# Reshaping a minibinder against a uracil-DNA glycosylase-like protein

Look first at the tryptophan. It sits on a helix of our target, a uracil-DNA glycosylase-like domain-containing protein from Gammaproteobacteria, in a site that also includes isoleucines, glutamates and a glutamine.

Here is the target: MNVLDEIRQCRICHDSLPLGANPTIQGNNNARILIAGQAPSKNVHLTNKPFNDASGVRLRSWLNVDEESFYNPNIFAIVPMAFCYPGKGKSGDLAPPSICAQTWREELLNYFNQIELTIVIGQYAQHYHFTNFISVTEQTKQWEILLPKMIALPHPSPRNRHWLQKNTWFERDVIPTLQTTTHKIITKIK

And here is our starting minibinder: NEFLEEMKKLIEEIAKTGDLAKYKEAIRLVRKRMRKAALKGDHEDLEKVQELLNELERLYNKAKAKKAFKKDKDDDDDDDDDDDDN

That tryptophan is the target's Trp104, and the binder faces the site with its second and third helices. Every change is made in the binder, and each variant is built on and compared with the best design so far. All the structures and effects I describe are computed predictions, and none is confirmed by experiment.

1. We begin on helix 3 with L46E and L53Q. Leu46 rests against the target's Ile12 and Ile99, and Leu53 against its Gln102. The pair is predicted to reduce affinity sharply. No reliable pose emerges. A charge between two isoleucines is probably costly, but we cannot separate the two changes.

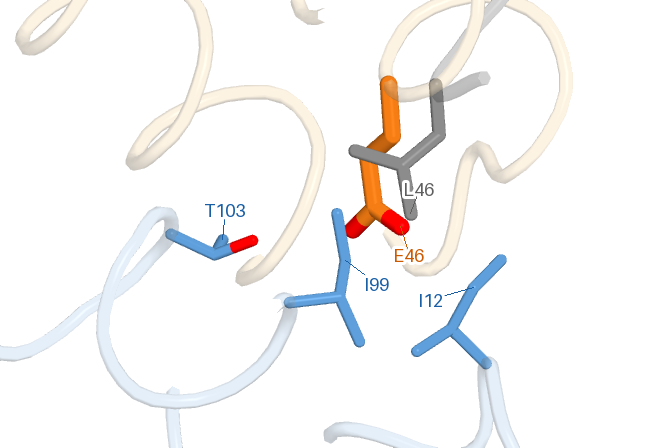
L46E laid onto the earlier pose, with the old side chain gray, the new one orange, and target Ile12, Ile99 and Thr103 blue. Dashes in these pictures mark polar contacts in a single prediction; a bond that most other predictions lack is treated as absent in the text.

2. L46F puts an aromatic ring in place of that leucine beside the target's isoleucines. The modelled complex is about as stable as before, so we keep leucine. Phenylalanine reaches both isoleucines, but the binder's His43 loses a hydrogen bond and its Met34 leaves target Thr103. Extra bulk seems merely tolerated.

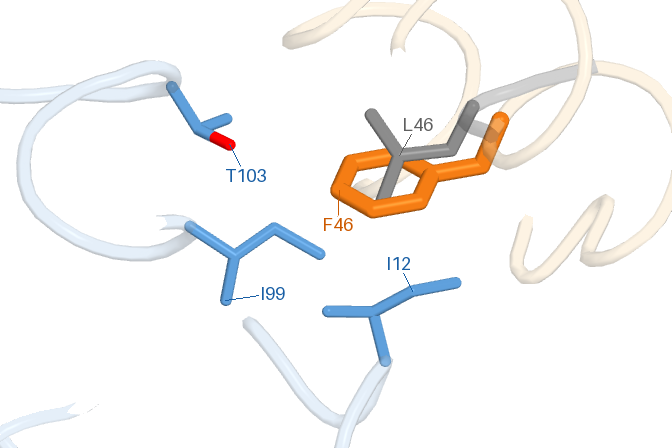
L46F beside target Ile12, Ile99 and Thr103.

3. Now take A38Q with L53V. Ala38, on helix 2, grazes the target's Cys10, Ile12, Thr103 and Trp104, while Leu53 meets its Gln102. The computed verdict is strongly destabilizing, with no dependable pose. Glutamine may not fit the alanine's space, though the valine could also contribute.

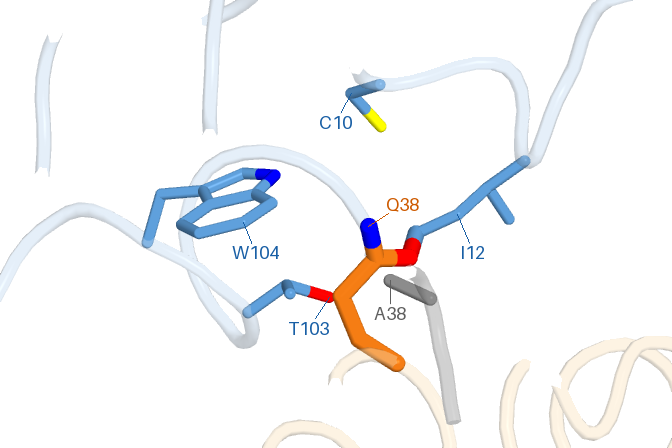
A38Q among target Cys10, Ile12, Thr103 and Trp104.

4. L39M changes a helix 2 leucine lying against the target's Glu6 and Trp104. Predicted affinity falls. Methionine touches the same partners, so the contacts do not explain the loss; perhaps branched leucine fits more snugly.

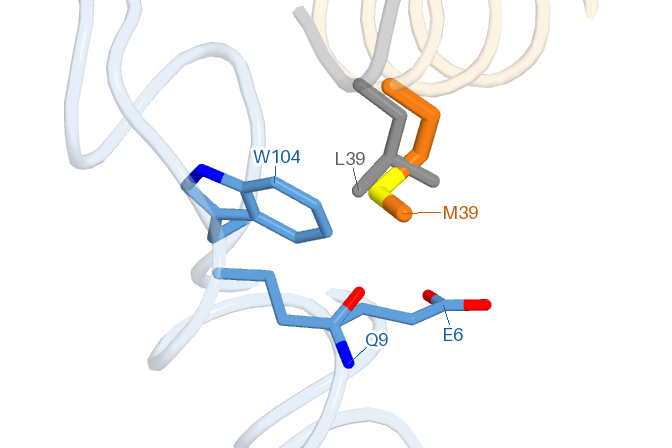
L39M with target Glu6, Gln9 and Trp104.

5. R31H replaces the helix 2 arginine that forms a salt bridge with the target's Glu106. This destabilizes the modelled complex. Histidine touches the glutamate and hydrogen-bonds to it, but a shorter, mostly uncharged side chain is probably a poorer partner.

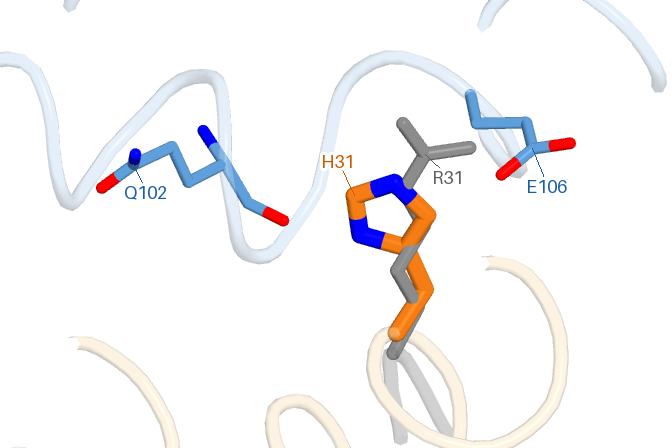
R31H near target Gln102 and Glu106.

6. G41N alters a glycine in the loop between helices 2 and 3, where it brushes the target's Ile12. The prediction is stabilizing for binding, and we carry Asn41 forward. It lightly touches the target's Arg11 as well as Ile12, which is too little to explain the gain clearly.

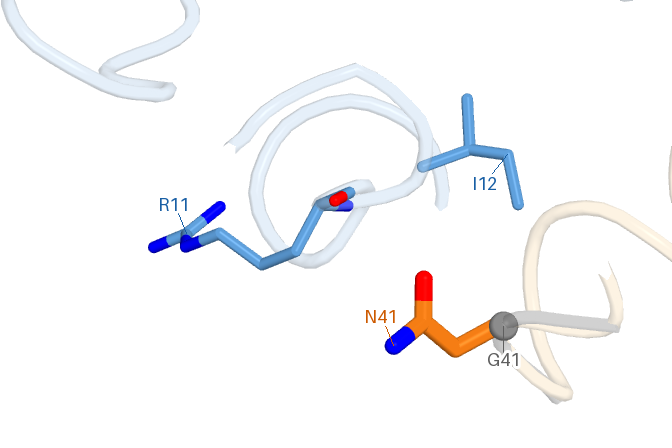
G41N beside target Arg11 and Ile12.

7. A38Y enlarges the helix 2 alanine, which now sits against the target's Trp104. Expected affinity drops steeply, and the binder cannot be placed with confidence. With this change made alone, we have better grounds to infer that position 38 has little spare room.

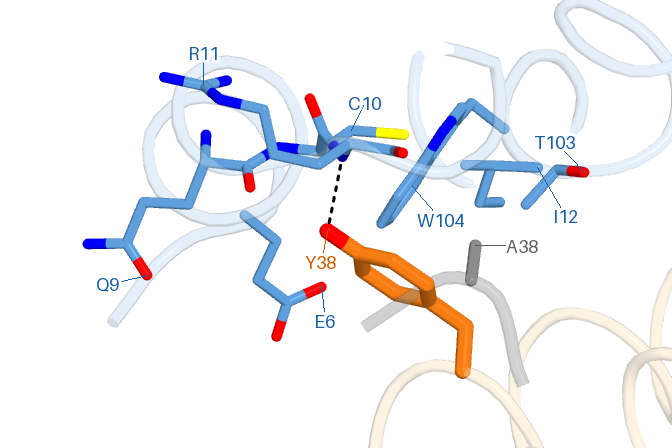
A38Y amid target residues including Cys10, Ile12, Thr103 and Trp104.

8. Next door, A37T replaces an alanine that just reaches the target's Ile12. The predicted complex is less stable. Threonine finds no steady partner, and the binder's Met34 loses touch with target Ile99. One possible cause is that beta-branched threonine suits a helix less well.

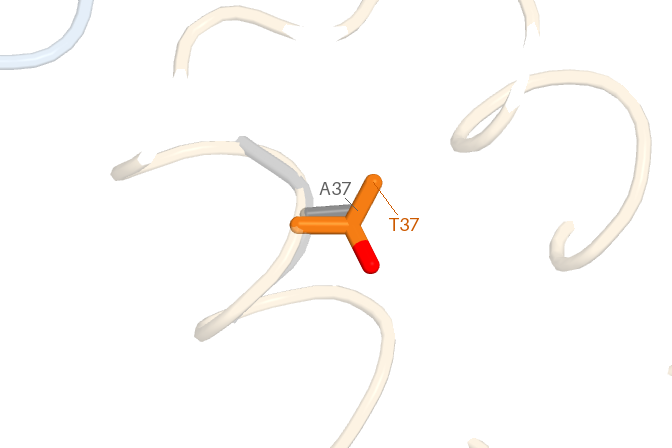
A37T, with no target residue close enough to draw.

9. H43K changes a helix 3 histidine that leans on the target's Ile12 and hydrogen-bonds to its backbone. The computed verdict is stabilizing, so Lys43 joins Asn41 in the best design so far. Lysine stays against Ile12 without the hydrogen bond, and the binder's Met34 again leaves target Ile99. These contacts do not account for the improvement.

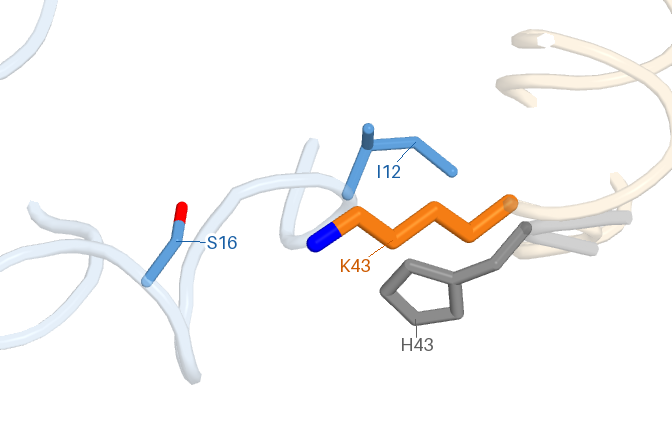
H43K near target Ile12 and Ser16.

10. L46F and L53F together replace the leucines facing the target's isoleucines and its Gln102. Predicted affinity is about the same, and neither is kept. In a shifted pose, Phe46 meets target Ile12 and Thr103, and Phe53 meets Gln102. The binder's Met34, Lys43 and Gln50 each give up an interaction, possibly offsetting any benefit.

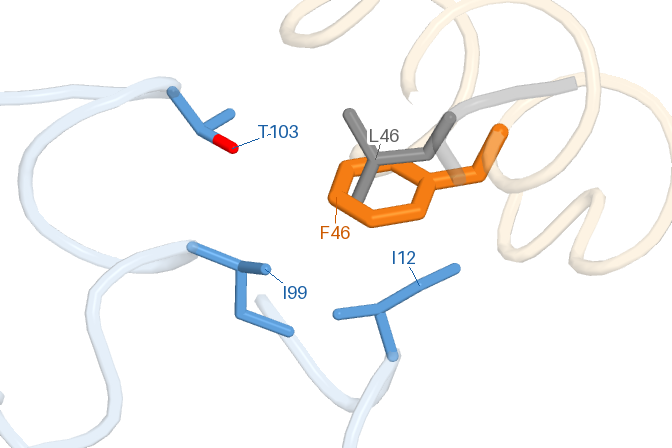
L46F with target Ile12, Ile99 and Thr103.

11. Here L46F, at the same isoleucine patch, comes with V49A, at a helix 3 position without steady target contact. Modelled stability is essentially unchanged, so we adopt neither. Phe46 touches target Ile12 and Thr103, while the binder's Met34 leaves target Gln102 and its Lys43 leaves Ile12. The ring appears to trade one contact for another.

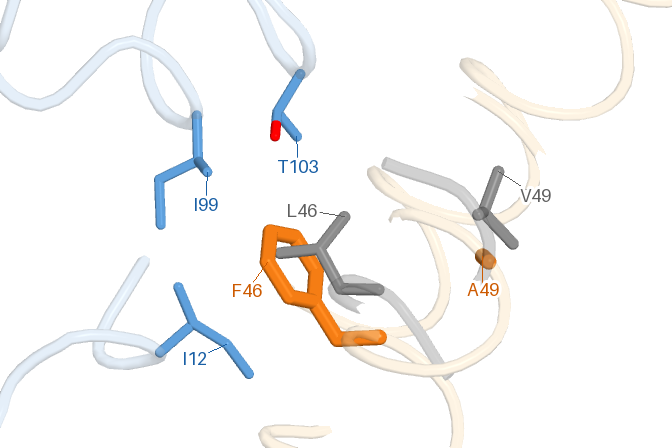
L46F and V49A with target Ile12, Ile99 and Thr103.

12. Now L53F is paired with D81P. Leu53 lies against the target's Gln102, and Asp81, in the binder's acidic tail, has no lasting target contact. The prediction is stabilizing, and both go forward. The pose shifts, with Phe53 still on Gln102, Pro81 finding no steady partner, and the binder's Arg31 losing its salt bridge to target Glu106. The contacts offer no clear explanation, and neither change can take sole credit.

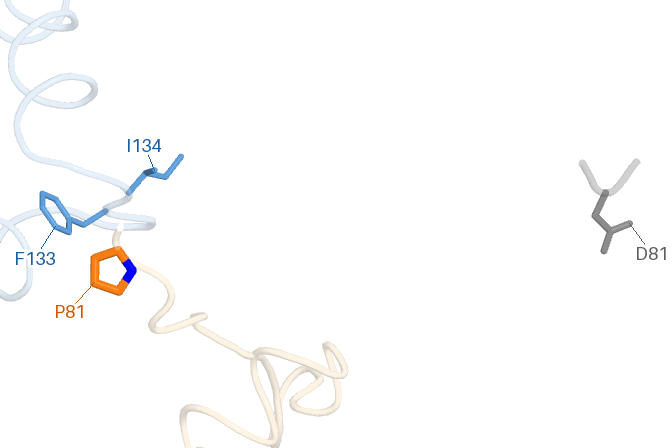
D81P, with the old binder laid onto the new pose, and target Phe133 and Ile134.

13. N41F replaces the loop asparagine that skims the target's Arg11 and Ile12. Computed affinity goes down. Phenylalanine settles against Arg11 as the pose moves. Both glycine and asparagine readily adopt turn conformations that phenylalanine disfavors, so loop shape may matter more than added contact.

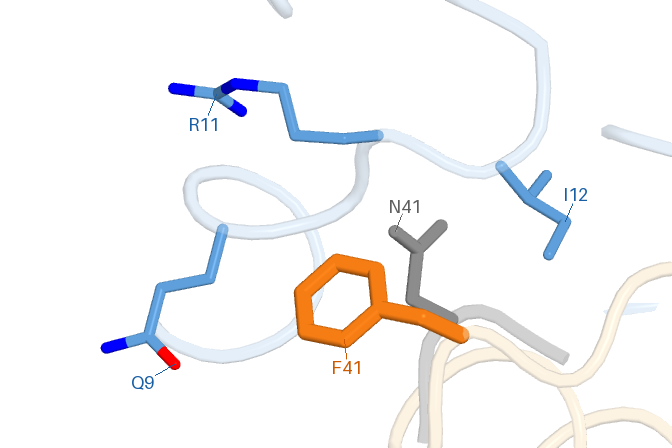
N41F beside target Gln9, Arg11 and Ile12.

14. Consider L46F with Q50H. Leu46 covers the target's isoleucines, and Gln50, a turn along helix 3, touches target Ile99 and hydrogen-bonds to Gln102. Predicted stability hardly moves, and neither is retained. His50 keeps both roles, and Phe46 adds target Thr103. The shifted binder gains salt bridges to target Glu106 and Asp15, but loses one to Glu6, along with its own Asn54's hydrogen bond. These exchanges may cancel.

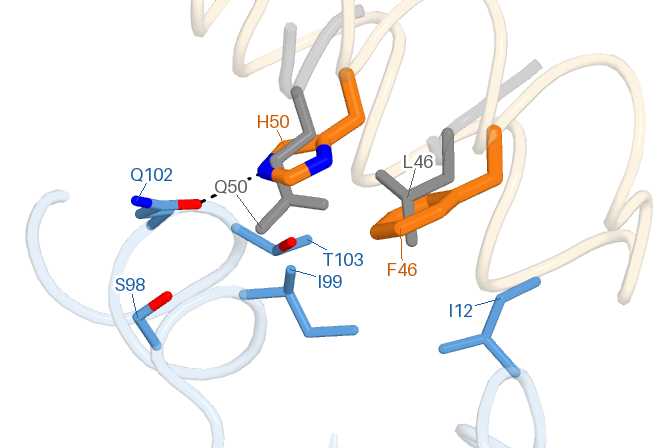
L46F and Q50H with target Ile12, Ser98, Ile99, Gln102 and Thr103.

15. K32R changes a helix 2 lysine with no consistent target partner. The computed verdict is neutral, and lysine stays. Although the pose shifts, arginine finds no partner either, which is probably why this charge-preserving swap matters little.

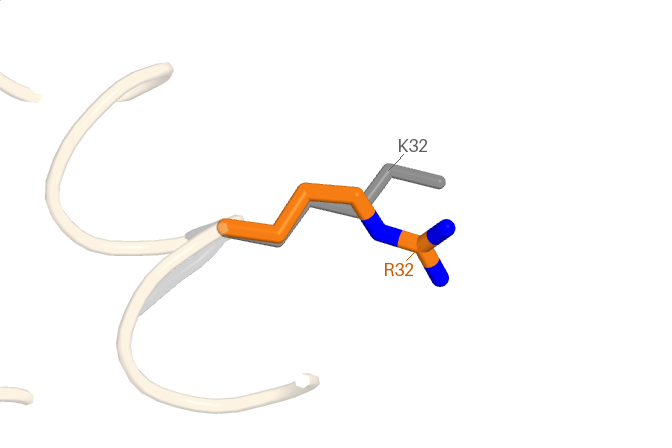
K32R, with no target residue near enough to show.

16. N54F and K64G both fall on helix 3. Asn54 hydrogen-bonds to the target's Gln102, and Lys64 grazes its Thr131. Predicted affinity decreases. In an altered pose, Phe54 only brushes target Ser98 and Gln102, and Gly64 has no steady contact. The lost hydrogen bond, a helix loosened by glycine, or both could be responsible.

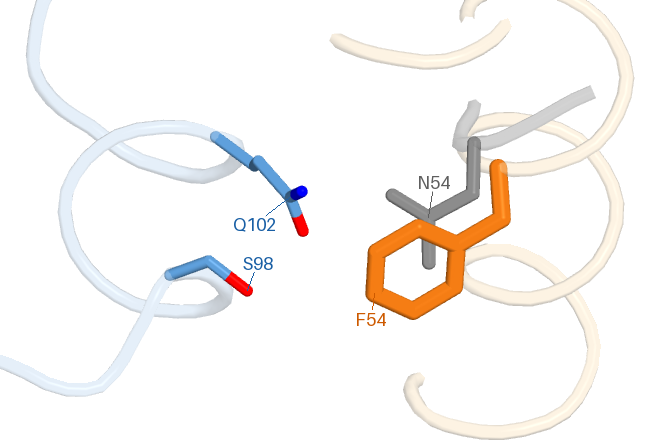
N54F near target Ser98 and Gln102.

17. R31N and L39S shorten two helix 2 residues: Arg31, now resting on the target's Glu106, and Leu39, on its Glu6 and Trp104. The modelled complex is greatly destabilized. The binder shifts, and its Asn31, Ser39 and Asn41 hydrogen-bond respectively to the target's Gln102 backbone, Glu6 and Ile12 backbone. These bonds apparently cannot replace the lost packing, though we cannot apportion the damage.

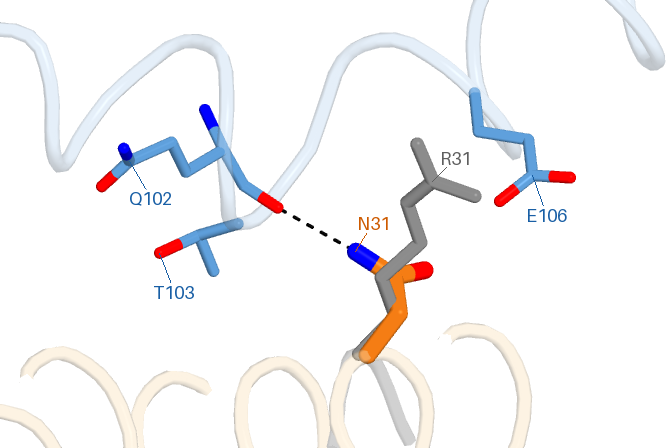
R31N with target Gln102, Thr103 and Glu106.

18. R35T replaces a helix 2 arginine that lies against the target's Trp104 and forms salt bridges with its Glu6 and Glu107. The prediction is severely destabilizing, with no trustworthy pose. Threonine presumably lacks both the reach to cover the tryptophan and the charge to engage the glutamates.

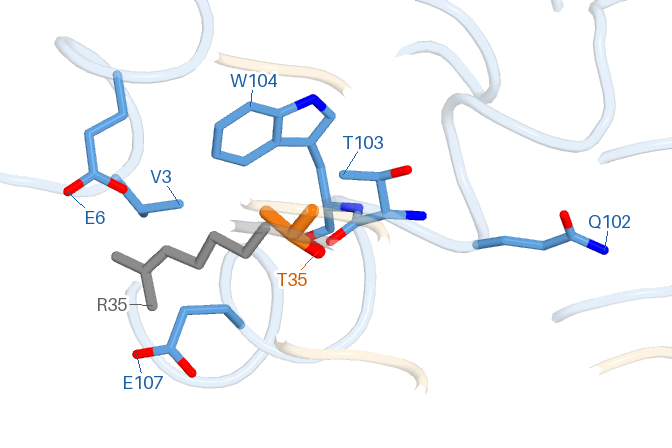
R35T laid onto the earlier pose, with target residues including Glu6, Trp104 and Glu107.

The best design overall carries G41N, H43K, L53F and D81P. Its interface is confidently modelled, and it is predicted to bind far better than the starting design.

Here is its sequence: NEFLEEMKKLIEEIAKTGDLAKYKEAIRLVRKRMRKAALKNDKEDLEKVQELFNELERLYNKAKAKKAFKKDKDDDDDDDPDDDDN

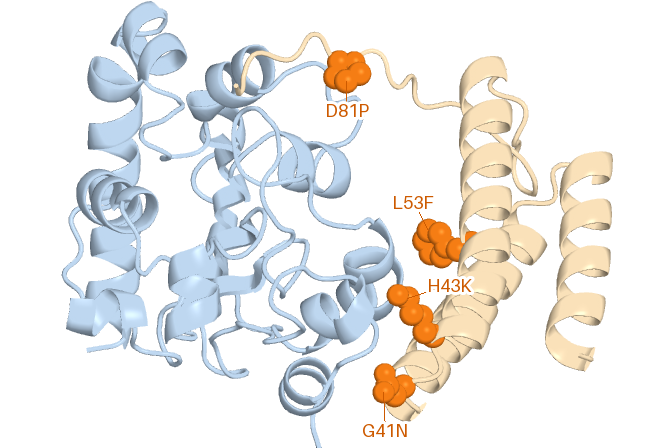
The whole final complex, with the target pale blue, the binder pale orange, and side chains that differ from the start as orange spheres.

So what does this target want? On the binder's helix 2, the predictions favor Arg35 spanning the target's Trp104 and nearby glutamates, with a small Ala38 and a branched Leu39 against that same tryptophan. They also favor a long Arg31 facing target Glu106, and alanine over threonine at 37. The binder's Met34 covers target Gln102 and Thr103, though it is never varied.

On helix 3, the predictions favor a hydrophobic residue at 46 for the target's Ile12 and Ile99, and leucine suffices. The binder's Gln50 and Asn54 supply hydrogen bonds to target Gln102, while its residue 53 supplies packing. The predicted gains come from Asn41 in the loop, from Lys43, and from Phe53 together with Pro81, although contacts explain none of them well.

The predictions argue against bulk at binder position 38, an aromatic ring at 41, and shortening the arginines at 31 and 35. Less certainly, because the changes come in pairs, they also discourage putting polar residues in place of the interface leucines.